Scientist: Which surface of the target does this binder cover?

Colleague: A mostly helical face of Regulator of sigma D from Methylococcaceae, where hydrophobic and aromatic side chains lie among charged ones. Every structure and outcome we discuss is a computed prediction, untested by experiment.

Scientist: The target sequence is: MNQTLQERRHNTGQLIQELLEERQQLWSQYCALSGMQPFASGEPLDIKIQEFCGLLVDYISLGHFGIYQRLTDGSERRGRILRVAEKIYPRIIQATGTAVDFNDKYEKLSGDALREHLAEDLSKLGEELVLRNDLEDQLLAAMTS

The starting design, a 91-residue minibinder, is: EEEEEEEEREFLRAYDREAFKVLRREFREEQAEEERASDDADDDDDAAREEAARFFRFIDEKEREFLEEYVRRNPKAARVYERMERRERRR

Predicted starting complex, target first:
């Protein structure tokens, strides 16, 4: 494991701040994208989806490398935190899978195919992101108490 | 000095994004093969947790190789990474 990257990732206070800022930006763009319904008008939808997917990956990756990697590499030893993580982590991974699947799907689509299921897919993704936020909050609370 | 710290944060954000995207896709492809083999009615909580553990182990096993390739392909990233390494060695 690379110690240089580990050293940059160990500032817990800065990391939590960055995660919450990324979460805020993600929801801002989710709302903007959802507000473009019906998807037949307004700004080019392709560009907005690309911007949203970029923030989605940023949020997910920051959580993984900044927080969850510590749970699997043995760096986190506090039993309370590990017990919370054990309960929530499988569902975090499911939400991560939904987010990655959304990104993979929409980078392949254009035109009418893009609009065919977008409203449904955004709704499902939004539900998974709310769940992930709630689970993350439980872990962050245990990390800061 | 503050500009260097900002540049390093941007490096980490870009690196983390790319590493997660590529390695998650590779892991999901391997999982699809395993899901074909494990089409039984087992406890979903245990299976989901096992997948999470395998995913993070997969990340740990692949990250060094990925970092070397990422830096090799991206000269600007290589410069930032070398500066970070030099700072770490001085400690």
């Amino acid at each position: 494991m690379n110690q240089t990257l580990q050293e940059r990732r160990h500032n817990t206070g800065q990391l939590i701040q960055e995660l919450l800022e990324e979460r805020q930006q993600l929801w801002s763009q989710y709302c903007a994208l959802s507000g473009m319904q019906p998807f037949a008008s307004g700004e080019p939808l392709d560009i907005k989806i690309q911007e949203f997917c970029g923030l989605l990956v940023d949020y997910i990756s920051l959580g993984h490398f900044g927080i969850y990697q510590r749970l699997t590499d043995g760096s986190e030893r506090r039993g309370r935190i590990l017990r919370v993580a054990e309960k929530i982590y499988p569902r975090i991974i499911q939400a991560t899978g939904t987010a990655v699947d959304f990104n993979d799907k929409y980078e392949k689509l254009s035109g009418d195919a893009l609009r065919e299921h977008l409203a449904e897919d955004l709704s499902k993704l939004g539900e998974e992101l709310v769940l992930r936020n709630d689970l993350e909050d439980q872990l962050l609370a245990a990390m800061t108490s | 000095e503050e500009e260097e710290e900002e540049e390093e944060r941007e490096f980490l954000r870009a690196y983390d994004r790319e590493a997660f995207k590529v390695l998650r896709r590779e892991f999901r492809e391997e999982q699809a093969e395993e899901e074909r083999a494990s089409d039984d009615a087992d406890d979903d909580d245990d299976a989901a947790r096992e997948e999470a553990a395998r995913f993070f182990r997969f990340i740990d096993e692949k990250e060094r190789e990925f970092l070397e390739e990422y830096v090799r392909r991206n000269p600007k990233a290589a410069r930032v990474y070398e500066r970070m390494e030099r700072r770490e060695r001085r400690r």

Each variant is compared with the parent sequence, the best design up to that point. What does methionine do in place of the binder's Phe56?

Colleague: Phe56, on the second helix, lies against target His64, Tyr68, Thr72, Tyr89 and Ile93. With methionine, predicted binding is stronger, and this variant becomes the parent sequence. Met56 keeps His64, Tyr89 and Ile93 and reaches Thr96, while binder Ala53 now meets target Ile93. A flexible chain probably fits here more comfortably than a rigid ring.

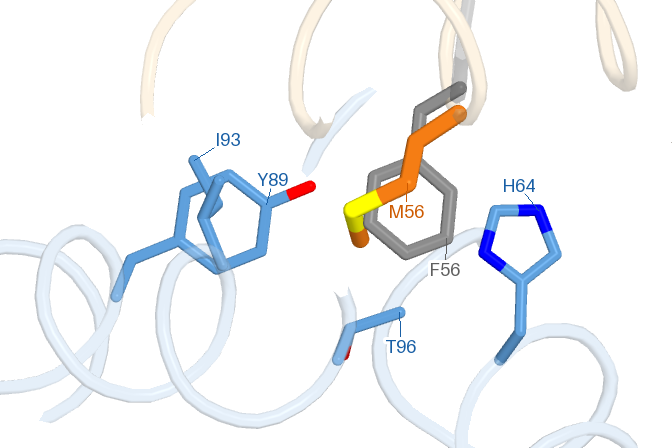
Methionine in place of Phe56 near target His64, Tyr89, Ile93 and Thr96, with the old side chain gray, the new one orange and target residues blue. Each close-up shows one of several predicted models, with close polar atoms joined by dashes; the text goes by what most predictions agree on, which may be fewer bonds.

Scientist: And asparagine in place of Asp60, a turn further along?

Colleague: Asp60 hydrogen-bonds to target His64 and Gln69. The mutation is predicted to be tolerated, with no gain, so the parent sequence stays. Asparagine makes both bonds too, suggesting that the charge is dispensable.

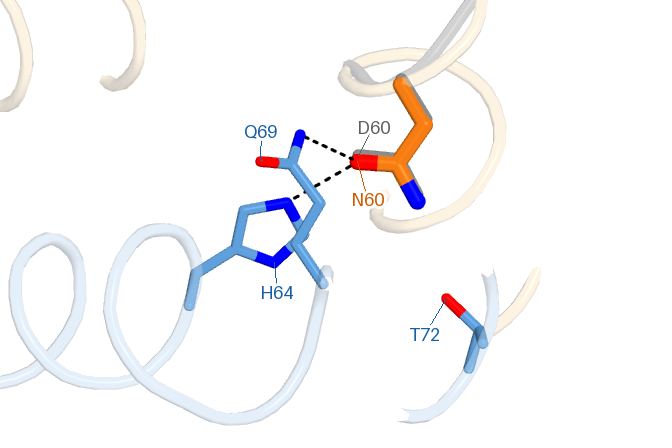
Asparagine in place of Asp60, with target His64, Gln69 and Thr72.

Scientist: What about glycine in place of Asp16?

Colleague: Asp16, on the first helix, forms a salt bridge with target Arg8 and rests against Phe65. This variant ranks far worse. No reliable bound arrangement emerges, so I can only infer that losing the acid, and perhaps loosening the helix, is costly.

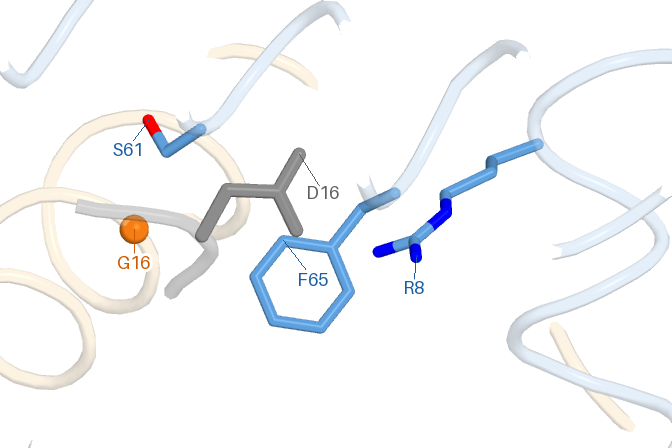
Glycine in place of Asp16, overlaid on the parent complex near target Arg8, Ser61 and Phe65.

Scientist: Suppose we have phenylalanine in place of Arg24.

Colleague: Arg24, also on the first helix, lies over target Val100 and pairs with Asp101 and Asp104. Predicted binding is much weaker. The ring touches target Thr96, Gly97 and Val100 but cannot form salt bridges, and binder Phe20 loses target Val100. The new packing apparently fails to repay those losses.

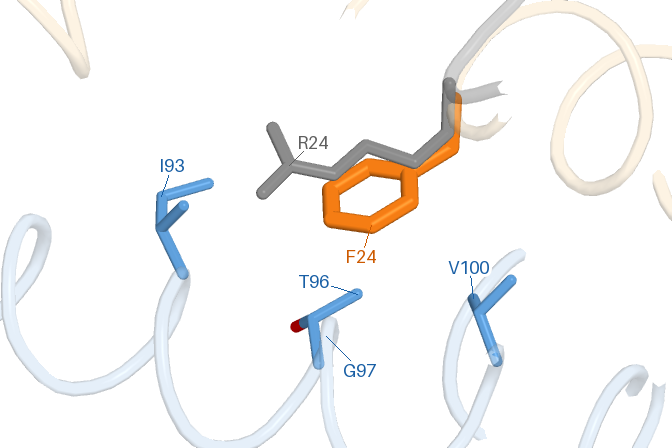
Phenylalanine in place of Arg24, with target Thr96, Gly97 and Val100.

Scientist: How does leucine fare in place of Ile59?

Colleague: Ile59, on the second helix, contacts target His64 and Phe65. The variant ranks about the same and is not carried forward. Leucine touches only His64, but a branched hydrophobic residue of equal size seems to serve.

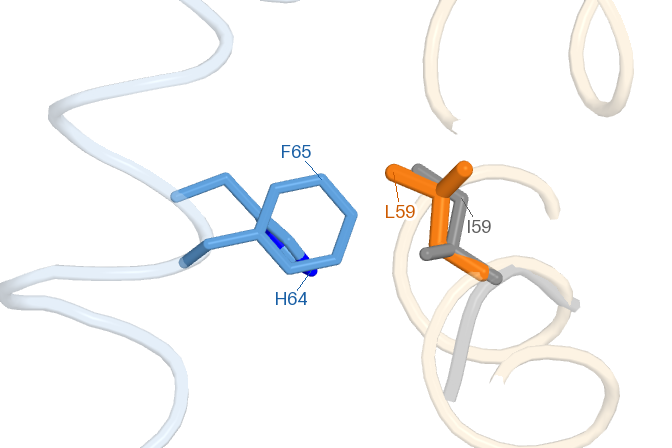
Leucine in place of Ile59, with target His64 and Phe65.

Scientist: And methionine in place of Ile59?

Colleague: Starting from the same isoleucine contacts, this mutation is predicted to be severely damaging. Methionine still touches target His64 and Phe65, so the local contacts don't explain it. Binder Arg24 loses its salt bridges to target Asp101 and Asp104, which may mean that the unbranched chain shifts how the binder sits.

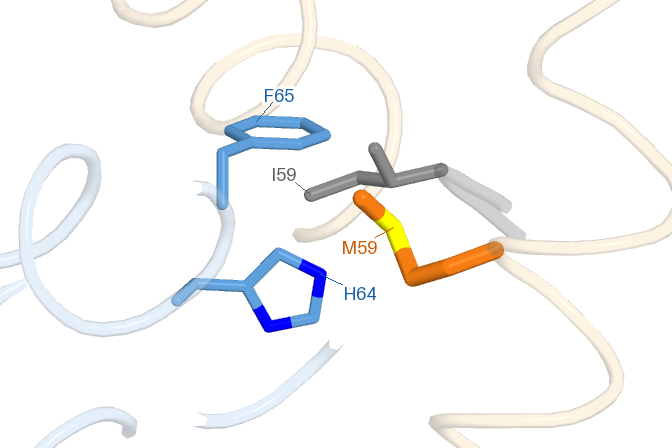
Methionine in place of Ile59, with target His64 and Phe65.

Scientist: What happens with glutamine in place of Ala52?

Colleague: Ala52, on the second helix, sits against target Ile93. The variant ranks far below the parent sequence. Glutamine leaves Ile93 for Tyr89, and I suspect a longer, polar side chain is awkward where the helices approach closely.

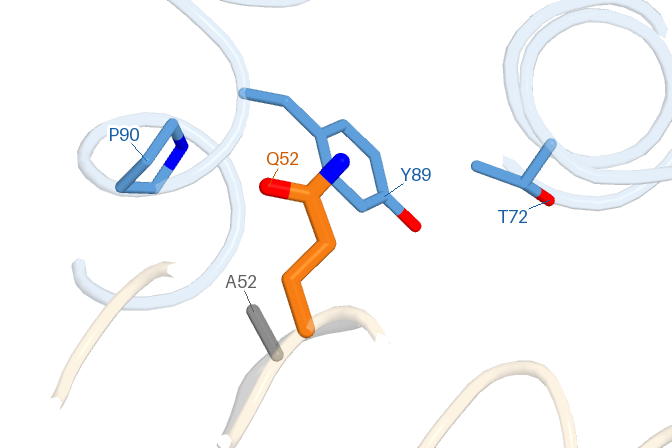
Glutamine in place of Ala52, with target Thr72, Tyr89 and Pro90.

Scientist: What of tyrosine in place of Arg28?

Colleague: Arg28, on the first helix, makes salt bridges with target Asp104 and Glu107. Predicted binding is far weaker with tyrosine. The complex is too uncertain to read contacts from, but a bulky neutral ring is plausibly a poor match for this acidic patch.

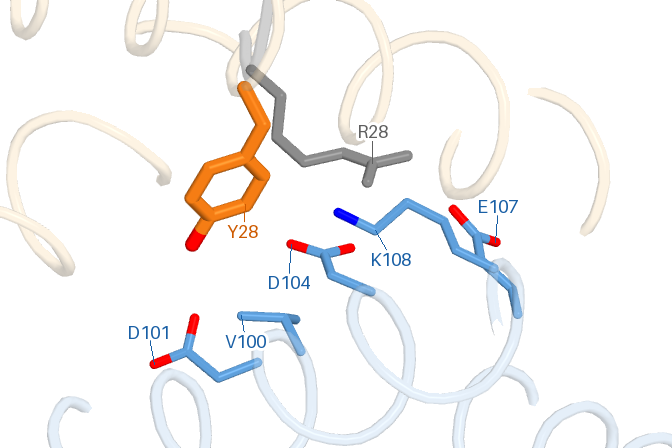
Tyrosine in place of Arg28, overlaid on the parent complex near target Asp104, Glu107 and Lys108.

Scientist: Returning to position 16, what about valine in place of Asp16?

Colleague: The aspartate's partners are again target Arg8 and Phe65. Valine is predicted to be highly damaging, and the binder finds no dependable placement. Like glycine, it lacks a charge and favors helices poorly, and either could contribute.

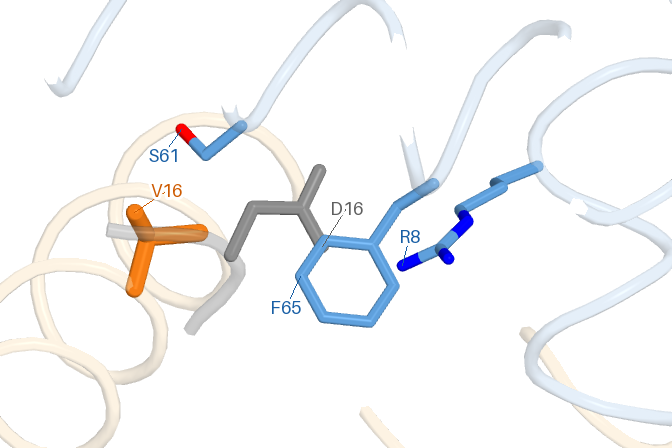
Valine in place of Asp16, overlaid on the parent complex near target Arg8, Ser61 and Phe65.

Scientist: And tyrosine in place of Arg24?

Colleague: That replaces the arginine spanning target Val100, Asp101 and Asp104. The variant ranks much worse. Tyrosine lies where phenylalanine does and adds a hydrogen bond to the backbone of target Gly97, but the salt bridges are gone. Both rings point to a need for positive charge here.

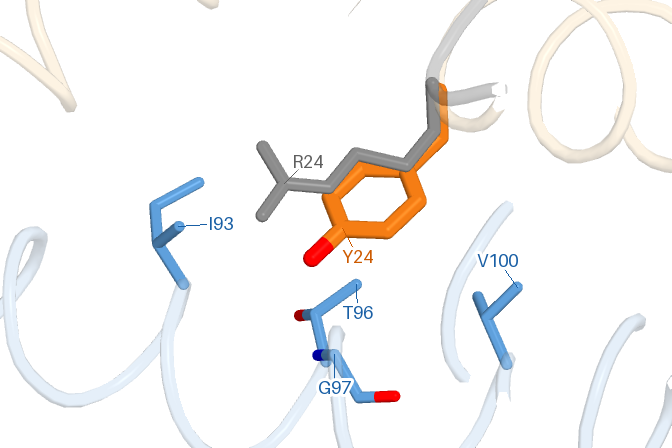
Tyrosine in place of Arg24, with target Thr96, Gly97 and Val100.

Scientist: What does leucine do in place of the binder's Arg9?

Colleague: In the parent sequence, this first-helix arginine touches target Gln14 and pairs with Glu18. With leucine, predicted binding is much weaker. The model cannot place the binder with confidence, though losing the salt bridge at a polar site is a reasonable explanation.

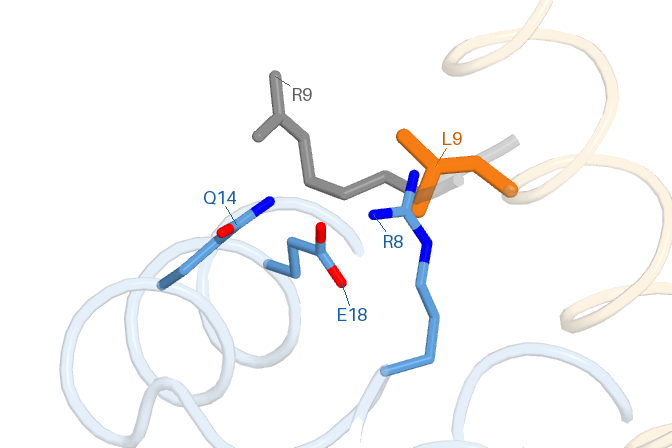
Leucine in place of binder Arg9, with target Arg8, Gln14 and Glu18.

Scientist: How about methionine in place of Arg49?

Colleague: Arg49, on the second helix, touches target Ile93 and hydrogen-bonds to Gln94, but lies near the like charge of Arg91. The ranking is essentially unchanged, and arginine stays. Methionine only grazes target Pro90 and Ile93. Perhaps relief from repulsion offsets the lost contacts, or the position simply contributes little.

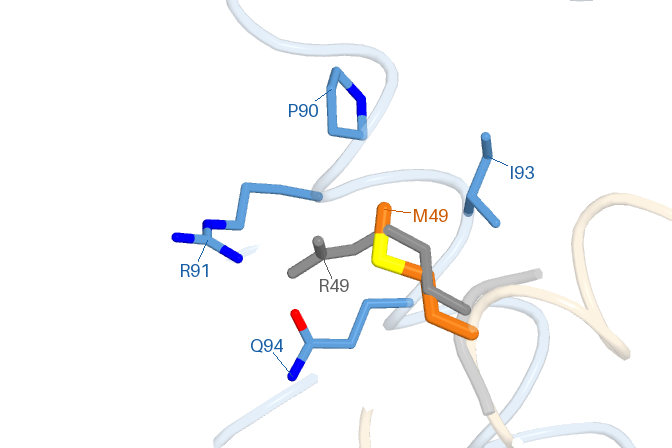
Methionine in place of Arg49, with target Pro90, Arg91, Ile93 and Gln94.

Scientist: And threonine in place of Phe20?

Colleague: Phe20, on the first helix, covers target Ile60, Ser61, Phe65 and Val100. The mutation is predicted to be very damaging. Threonine reaches only Ile60 and Ser61, and binder Arg24 loses both salt bridges. The large ring probably fills this hydrophobic patch and helps position its neighbors.

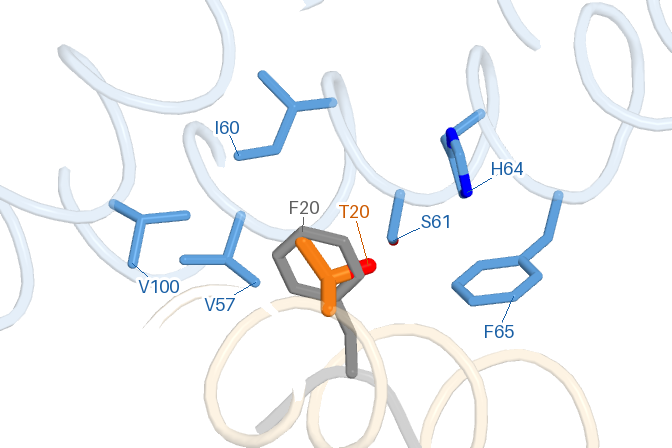
Threonine in place of Phe20, with target Ile60, Ser61, Phe65 and Val100.

Scientist: What follows from asparagine in place of Leu67?

Colleague: Leu67, on the second helix, rests on target Leu5. This variant ranks worse, though less drastically than the threonine one. Asparagine touches target Met1 instead, so the likely cost is the lost hydrophobic pairing of two leucines.

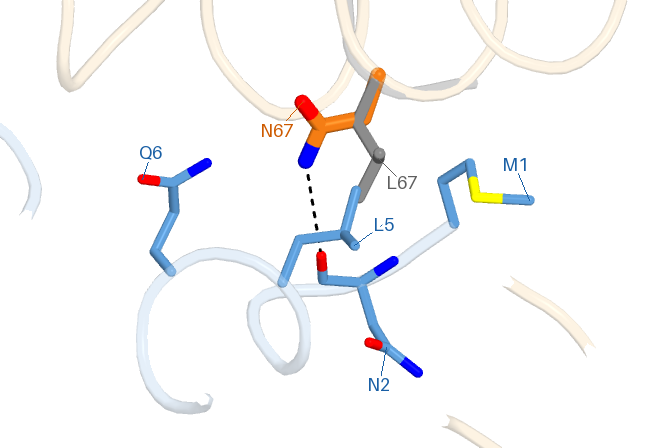
Asparagine in place of Leu67, with target Met1, Asn2 and Leu5.

Scientist: What about lysine in place of Arg28?

Colleague: Arg28, as before, pairs with target Asp104 and Glu107. Lysine is predicted to be tolerated, without displacing the parent sequence. It makes only a glancing contact with Asp104, so those particular salt bridges seem optional. Taken with tyrosine, this suggests that a flexible, positive side chain is enough.

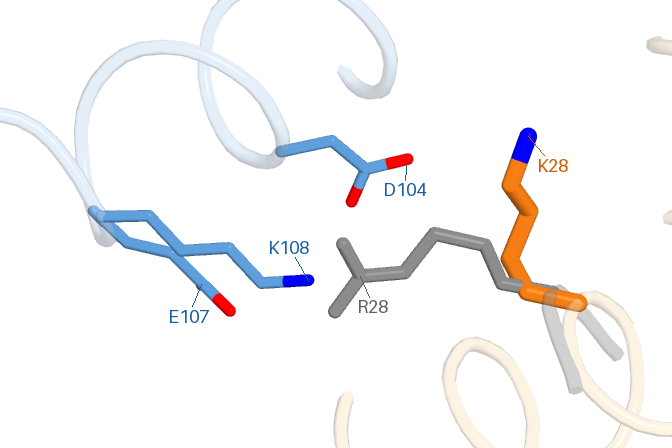
Lysine in place of Arg28, with target Asp104, Glu107 and Lys108.

Scientist: And glutamate in place of Asp16?

Colleague: Asp16 has its salt bridge to target Arg8 and its contact with Phe65. The mutation is predicted to be advantageous, and the variant becomes the parent sequence, keeping Met56. Glutamate retains Phe65 and pairs with target Arg9 instead, as does binder Glu63. Unlike glycine and valine it preserves the charge, and its longer reach and greater helix preference may explain its edge over aspartate.

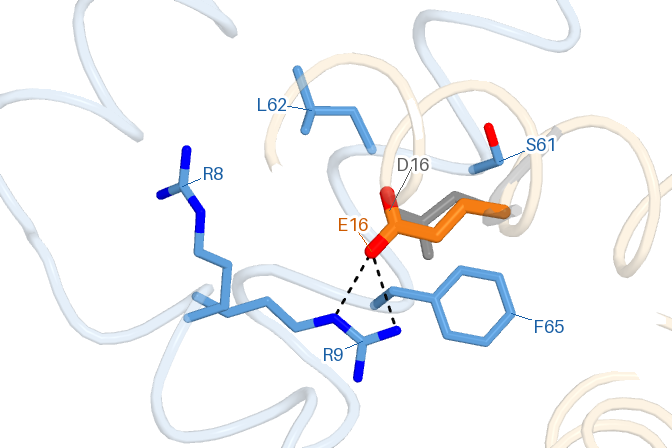
Glutamate in place of Asp16, with target Arg8, Arg9 and Phe65.

Scientist: With Glu16 present, what does asparagine do in place of Asp60?

Colleague: Asp60 still hydrogen-bonds to target His64 and Gln69, and now also packs against the latter. Predicted binding is about the same, so aspartate remains. Asparagine reproduces all these contacts, again implying that hydrogen bonding matters more than charge.

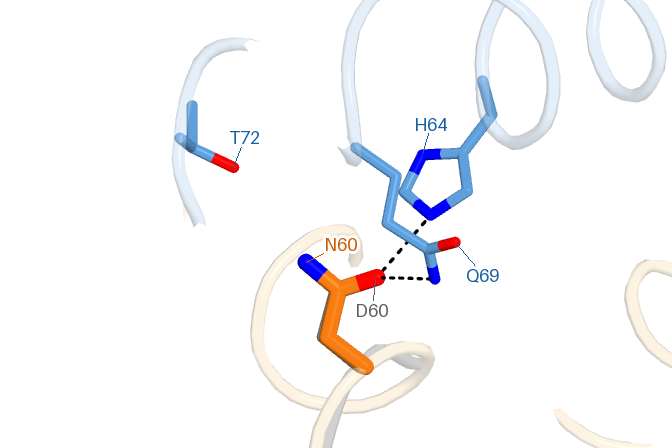
Asparagine in place of Asp60 in the Glu16 design, with target His64, Gln69 and Thr72.

Scientist: And phenylalanine in place of Leu12?

Colleague: Leu12, on the first helix, lies along target Arg8 and Arg9. The variant ranks level with the parent sequence and is not kept. The ring contacts target Leu5 and Arg8, apparently trading one packing arrangement for a comparable one.

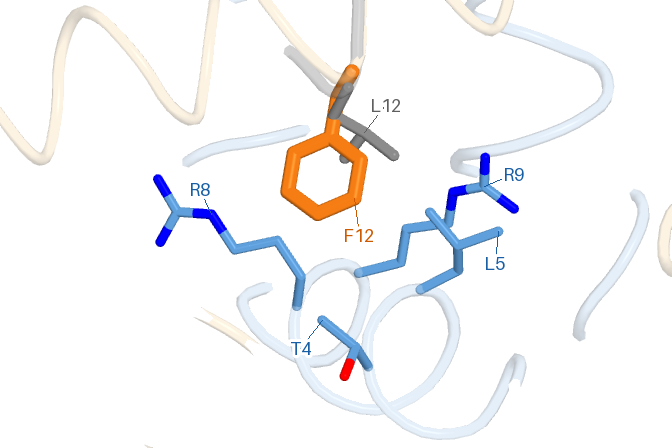
Phenylalanine in place of Leu12, with target Leu5, Arg8 and Arg9.

Scientist: Which design comes out best overall?

Colleague: The one with methionine in place of Phe56 and glutamate in place of Asp16. It ranks far better than the starting design, and its interface is predicted with confidence.

Its sequence is: EEEEEEEEREFLRAYEREAFKVLRREFREEQAEEERASDDADDDDDAAREEAARFMRFIDEKEREFLEEYVRRNPKAARVYERMERRERRR

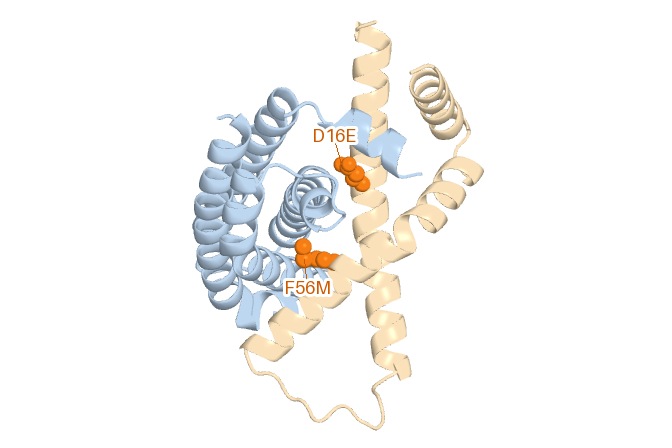
The whole final complex, with the target pale blue, the binder pale orange, and Glu16 and Met56 as orange spheres.

Scientist: So what does this target want from a binder?

Colleague: The predictions favor a closely fitted hydrophobic center. That means a large ring at binder position 20 over target Ile60 and Val100, methionine at 56 against target Tyr89 and Ile93, a small residue at 52, and isoleucine or leucine at 59. Leucine at 67 suits target Leu5.

Around that center they favor complementary charges: glutamate at binder position 16 for target Arg9, arginine at 9 for target Glu18, arginine at 24 for target Asp101 and Asp104, and arginine or lysine at 28. Position 60 accepts aspartate or asparagine as a hydrogen-bond partner, while 12 and 49 show some latitude.

They argue against replacing the charges at 9, 16, 24 or 28 with hydrophobic residues, and against glycine at 16, a small side chain at 20, glutamine at 52, methionine at 59 or a polar residue at 67.